Q: The target is a bacterial integron gene cassette protein, with this sequence: MTRPISSIEATVLENAVRIGAVGNLSPETVASIRQLSVTATCKCGCATVWFGPKGDAAKGSIAAEACGTWNGVTIDIIVWCTDGQIVGLEVVGAGKVGLPDPTSVRSMEQWFQAP

The starting minibinder is: NIEVEFRKDRILIRIGKGKFISIRAKAGTFGNRGKSHEVRKEIKSKLEKVSNAEELKEVLEEIKELLLNQ

Predicted starting complex, target first:
Amino acid sequence: MTRPISSIEATVLENAVRIGAVGNLSPETVASIRQLSVTATCKCGCATVWFGPKGDAAKGSIAAEACGTWNGVTIDIIVWCTDGQIVGLEVVGAGKVGLPDPTSVRSMEQWFQAP
Amino acid sequence: NIEVEFRKDRILIRIGKGKFISIRAKAGTFGNRGKSHEVRKEIKSKLEKVSNAEELKEVLEEIKELLLNQ
């Protein structure tokens, strides 16, 4: 099953990349977020979506990490890439979580800094 | 509220201002998409349920076992 990325999904993804980049995504890849197609969803029923021909392929690297608020709860937002292409927008919470409010996307708190 | 941060080779669990517990994980645990999703969910779920120090102690052991079996 394939569908276009939604406007809300794209905004969350764009904000997560802008705020929480930890990998190297080209400006061209970032500019193309709104042209992504969702090719797989998460079996657990959360709002995690996968892009590209491999769907939920096993390997990838993290391009960005952020958090956001869904239904009053802080959740993790993880952007996955493979070979310089965005392949996933993952959301993680204590249970089944939806897509966070795009305006709530923010950097993770850094209370674990090393001395 | 017990917060957790996921690193490549460990997790950090905040237990107070400037206080944390570090638990080592097998390399790749949090970088593999499918495995990472399930493990992160389970850890967050276990920590959400903690209401006292005895429960935290038990949950920390459960998390250690979870990470050892990855």

A: All structures and effects on binding here are a computational model's best guesses, not measurements.

Q: The first mutant has glutamate in place of the binder's Lys41, a helix residue resting on the target's Cys44. Does it improve binding?

A: No, the prediction is a regression, so the starting sequence remains the working design. The mutant cannot be placed reliably on the target. A negative charge may be unwelcome on a surface that includes the target's Asp76 and Glu90.

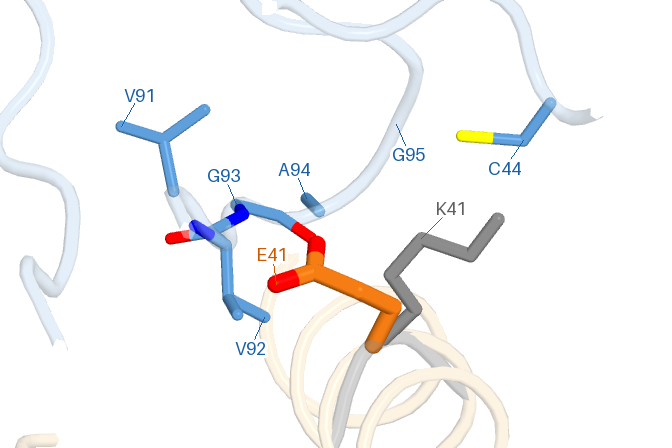
Glutamate (orange) in place of Lys41 (gray), overlaid on the earlier pose, with target residues including Cys44, Val92 and Ala94 in blue. Throughout, dashed lines are the polar contacts of just the one model drawn; the description keeps to bonds found in a majority of the models.

Q: Binder Glu5, on the first strand, lies against the target's Phe112. Could methionine in its place boost binding?

A: Yes, a large boost is predicted, and this becomes the working design. Met5 touches both Met108 and Phe112 of the target, while binder Arg14 and Arg33 gain hydrogen bonds to the target's backbone. A flexible, nonpolar side chain probably suits this greasy patch better than a carboxylate.

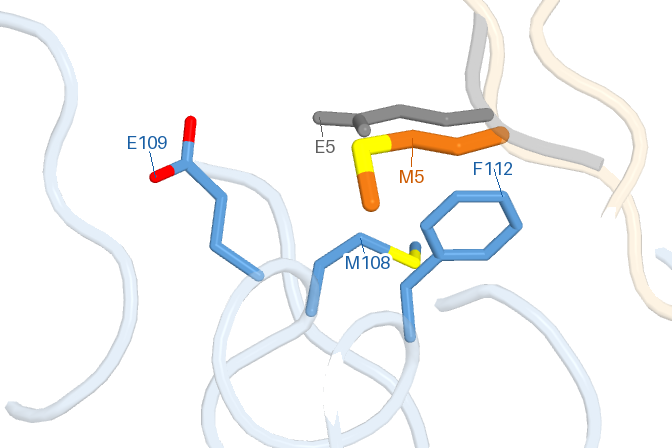
Methionine in place of Glu5, with target Met108, Glu109 and Phe112.

Q: Binder Phe20, on the third strand, also meets target Phe112. Does tryptophan in its place leave affinity intact?

A: No, predicted affinity drops sharply, so Phe20 stays. Trp20 holds no lasting contact with the target, which suggests that its larger ring does not fit.

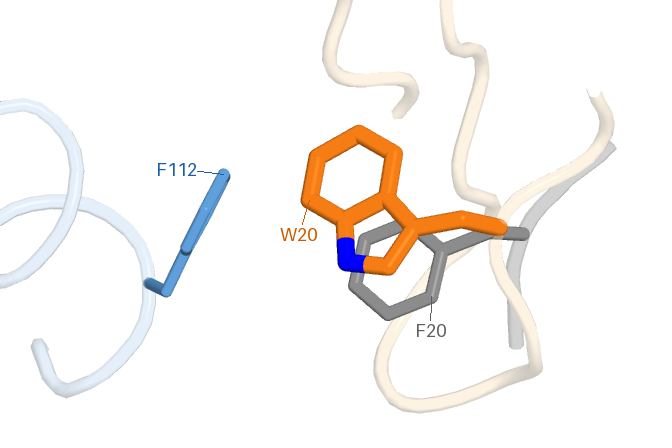
Tryptophan in place of Phe20, with target Phe112 and the earlier binder overlaid on the new pose.

Q: What is the expected effect of glutamine in place of Val4, a first-strand residue that only grazes target Phe112?

A: It is expected to diminish binding and is not kept. Gln4 merely brushes the target's Asp76 and Trp111, so its contacts explain little. Glutamine may support the binder's own fold less well.

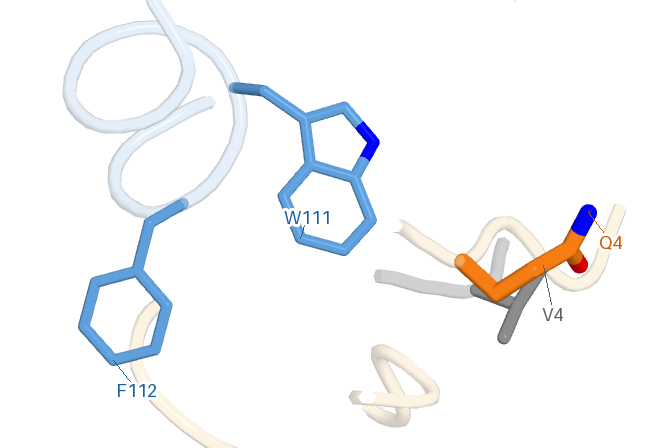
Glutamine in place of Val4, with target Trp111 and Phe112.

Q: In the binder's helix, Arg40 lies on target Ile78 and Val92, and Glu48 on target Ala94. Is histidine in place of Arg40, with aspartate in place of Glu48, expected to increase affinity?

A: No, a large decrease is expected, and neither is kept. His40 still touches target Val92 and hydrogen-bonds to Glu90, but leaves Ile78. Asp48 stays on target Ala94. Losing arginine's reach and charge could matter, as could aspartate's poor fit in helices, but the two effects cannot be separated.

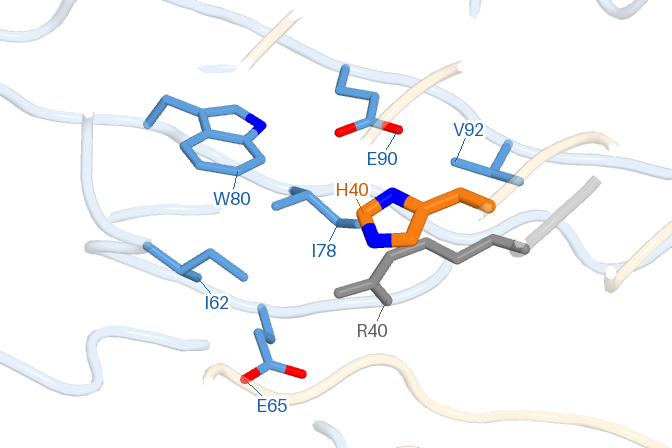
Histidine in place of Arg40, with target residues including Ile78, Glu90 and Val92.

Q: Binder Arg14, on the second strand, leans on target Phe112 and hydrogen-bonds to the backbone there and at Ala114. With glutamate in its place, would the binder lose grip?

A: Yes, its grip is predicted to loosen, so Arg14 stays. Glu14 only skims target Phe112. The likely reason is that arginine can donate hydrogen bonds to backbone carbonyls, whereas a carboxylate cannot.

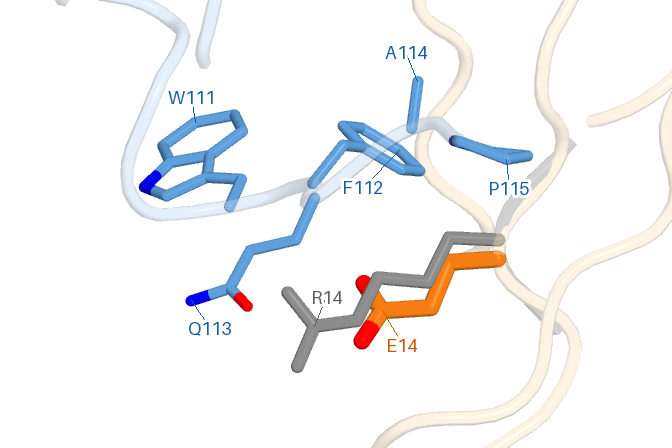
Glutamate in place of Arg14, with target residues Trp111 through Pro115.

Q: Phe30, in a binder loop, makes faint contact with target Ile62 and Trp80. Is glutamine in its place an improvement?

A: No, it is a predicted regression and is set aside. Gln30 hydrogen-bonds to the backbone of target Gly60, but the binder's helix loses contacts with target Asp56, Ile78 and Ala94. The aromatic ring may help position the loop and the helix that follows.

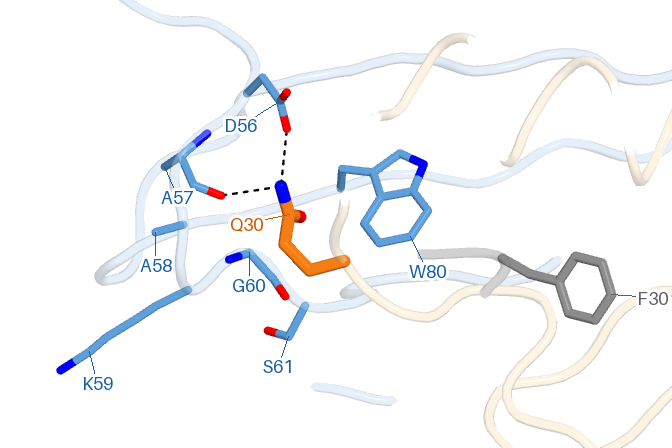
Glutamine in place of Phe30, with target Asp56 through Ser61 and Trp80, and the earlier binder overlaid on the new pose.

Q: On the binder's first strand, Glu3 grazes target Trp111 and Phe112, and Arg7 forms a salt bridge with target Glu109. Could alanine in place of Glu3, with asparagine in place of Arg7, boost binding?

A: No, predicted binding falls steeply, and both are dropped. Ala3 settles against the two aromatic residues, while Asn7 finds no stable partner. The lost salt bridge is a plausible cause, though this mutant does not isolate it.

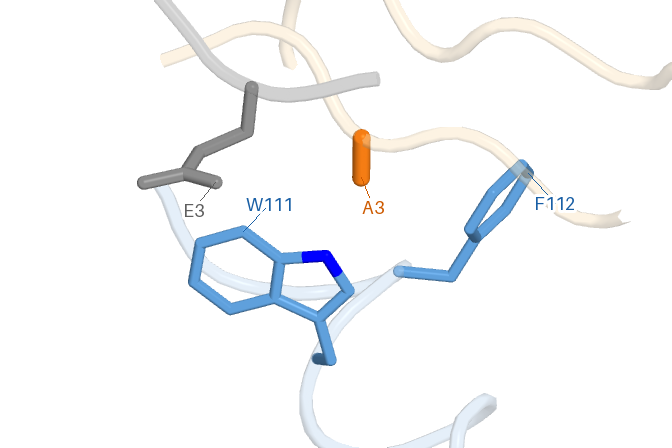
Alanine in place of Glu3, with target Trp111 and Phe112.

Q: Does leucine in place of Phe30, the loop residue brushing target Ile62 and Trp80, leave affinity intact?

A: No, modelled affinity drops, so Phe30 stays. Leu30 retains only a light touch on target Trp80. Since glutamine also fares worse, the ring's shape may matter beyond its hydrophobicity, perhaps within the binder itself.

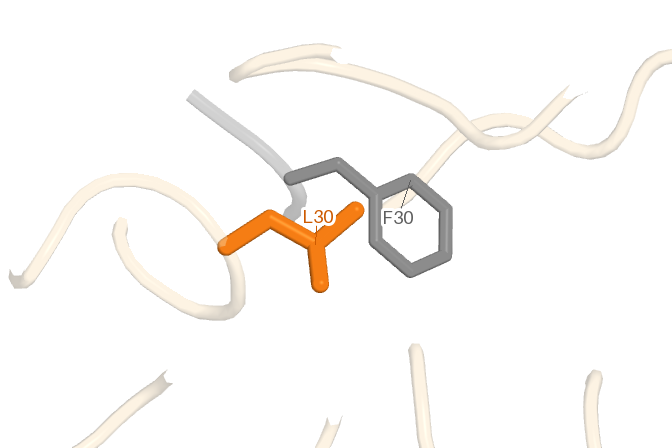
Leucine in place of Phe30, with no target residue near enough to be drawn.

Q: What is the expected effect of valine in place of Met5, which sits against target Met108 and Phe112?

A: It is expected to diminish binding, so Met5 stays. Val5 touches both residues and target Trp111 too, so the contacts alone do not explain the loss. Methionine's longer chain may fill the patch more snugly.

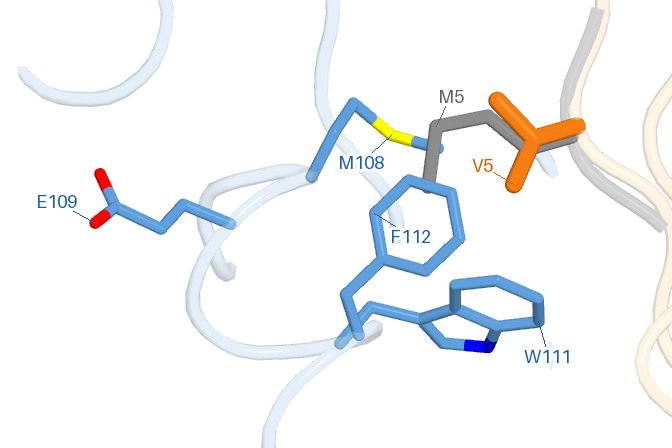
Valine in place of Met5, with target Met108, Glu109, Trp111 and Phe112.

Q: Is glutamate in place of Arg40, the helix residue lying across target Ile78 and Val92, expected to increase affinity?

A: No, a large decrease is expected, and Arg40 stays. No dependable bound arrangement emerges. The target's nearby Glu65 and Glu90 probably repel glutamate, and a preference for a long, positive side chain would also fit the histidine-containing mutant.

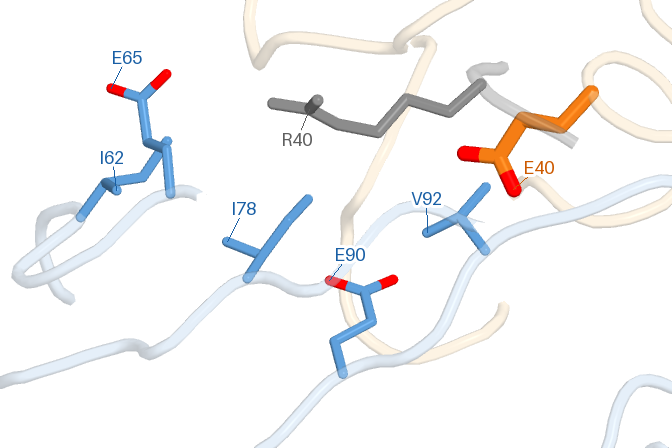
Glutamate in place of Arg40, with target Ile62, Glu65, Ile78, Glu90 and Val92.

Q: With proline in place of Glu48, which rests on target Ala94, would the binder lose grip?

A: Yes, a looser grip is predicted, and proline is not kept. Pro48 makes no consistent target contact, although binder Met5 gains some. Proline lacks a backbone amide hydrogen and probably distorts the helix.

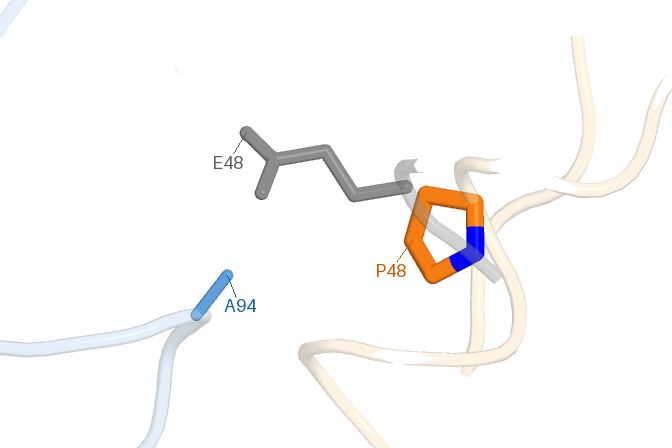
Proline in place of Glu48, with target Ala94.

Q: In the binder's helix, His37 touches target Cys42 and hydrogen-bonds to target Glu90, while Lys41 now only skims target Cys44 and Val92 through Gly95. Is lysine in place of His37, with tyrosine in place of Lys41, an improvement?

A: No, a large regression is predicted, and neither is kept. Lys37 still meets target Cys42 but loses Glu90, and Tyr41 lies on target Val92 and Gly95. The binder shifts, and its Arg33 leaves target Trp80. The lost hydrogen bond, the bulky tyrosine or both could be responsible.

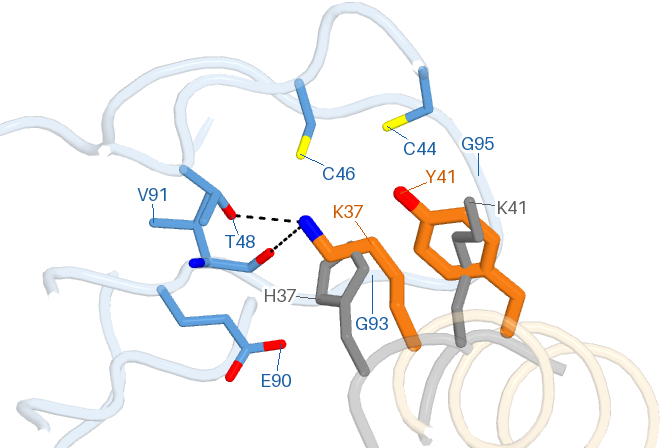
Lysine in place of His37 and tyrosine in place of Lys41, with target residues including Cys44, Thr48, Glu90 and Gly95.

Q: Binder Val4 grazes target Phe112, and Gly31, in a binder loop, grazes target Gly60 and Trp80. Could alanine in place of each boost binding?

A: Yes, a boost is predicted, and both substitutions join the working design. Ala31 forms a backbone-to-backbone hydrogen bond with target Gly60, while Ala4 only brushes target Asp76 and Trp111. Binder Met5 also reaches target Cys67, Ile75 and Asp76. Alanine may steady the loop or let the strand settle closer, but neither substitution can be credited alone.

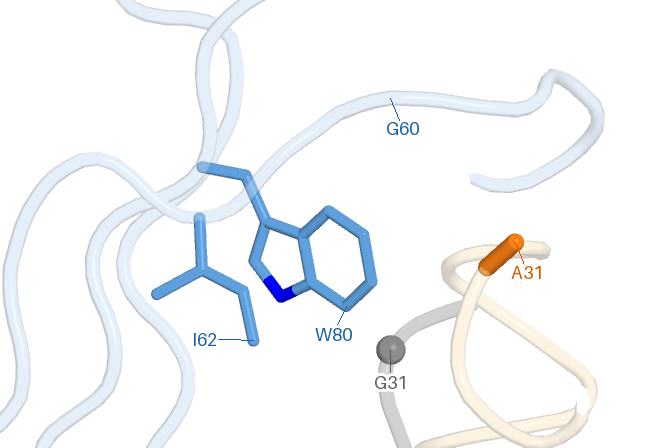
Alanine in place of Gly31, with target Gly60, Ile62 and Trp80.

Q: Does alanine in place of Glu48, still resting on target Ala94, leave affinity intact?

A: Predicted affinity actually increases, and Ala48 joins the working design. It hardly reaches target Ala94, and binder Met5 and Lys44 lose some packing, so the contacts do not explain the gain. Alanine favors helices, unlike proline or aspartate, and shedding a negative charge may help against this acidic site.

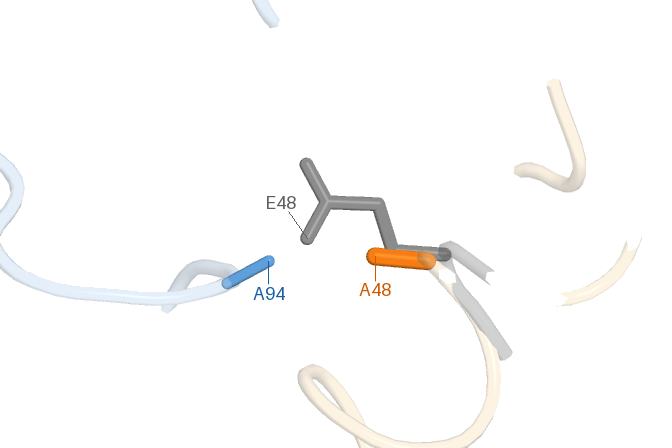
Alanine in place of Glu48, with target Ala94.

Q: What is the expected effect of methionine in place of Glu38, a helix residue just within reach of target Cys42?

A: It is expected to have essentially no effect, so Glu38 stays. Met38 has no persistent target contact, suggesting that this position lies outside the main interface.

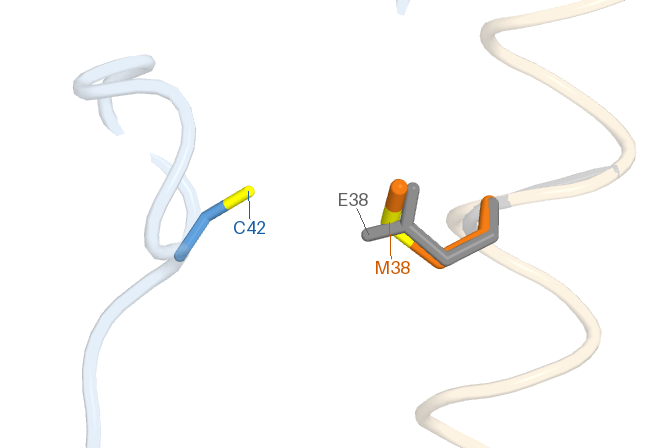
Methionine in place of Glu38, with target Cys42.

Q: Is tyrosine in place of Arg7, the first-strand residue that forms a salt bridge with target Glu109, expected to increase affinity?

A: No, little change is expected, and Arg7 stays. Tyr7 lies against target Met108 and Phe112, and binder Glu3 and Met5 gain contacts. This packing may offset the lost salt bridge, a compensation asparagine does not offer.

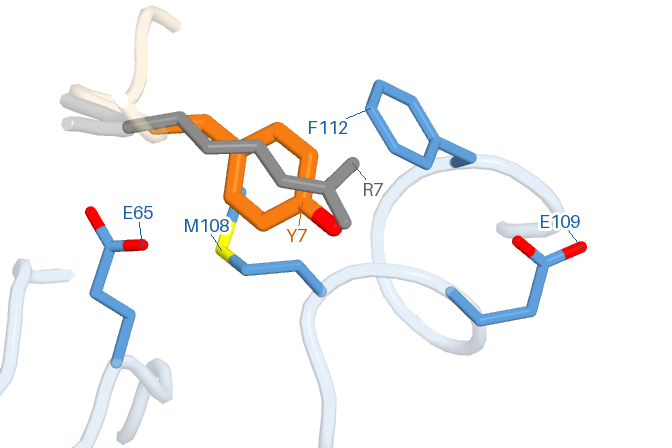
Tyrosine in place of Arg7, with target Glu65, Met108, Glu109 and Phe112.

Q: Which design comes out best overall?

A: The one with methionine in place of Glu5 and alanine in place of Val4, Gly31 and Glu48. It is predicted to bind far better than the start, with a confidently modelled interface. Its sequence is: NIEAMFRKDRILIRIGKGKFISIRAKAGTFANRGKSHEVRKEIKSKLAKVSNAEELKEVLEEIKELLLNQ

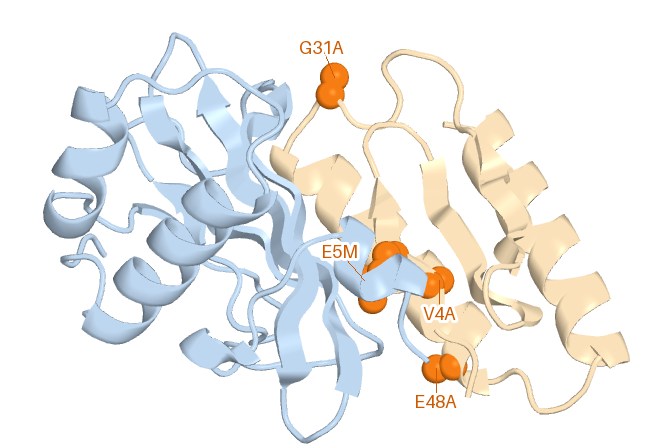
The whole final complex, with the target pale blue, the binder pale orange and side chains that differ from the start as orange spheres.

Q: What does this target want from a binder?

A: On the binder's strands, the predictions favor nonpolar side chains against the target's Met108, Trp111 and Phe112. That means methionine at position 5 rather than glutamate or valine, and phenylalanine at 20 rather than tryptophan. Arginine suits position 14, where it bonds to the target's backbone, and position 7 accepts either arginine's salt bridge or tyrosine's packing.

Along the binder's helix, they favor side chains that combine packing with positive charge or hydrogen bonding. His37 and Arg40 engage target Glu90, and Lys41 rests on target Cys44. Binder Arg33 lies on target Trp50 and Trp80, and binder Lys44 pairs with target Asp76, though neither is varied here. Alanine is favored at position 48, phenylalanine at 30, and alanines at 4 and 31 as a pair.

The predictions argue against glutamate at binder positions 14, 40 and 41, glutamine at 4, and proline at 48.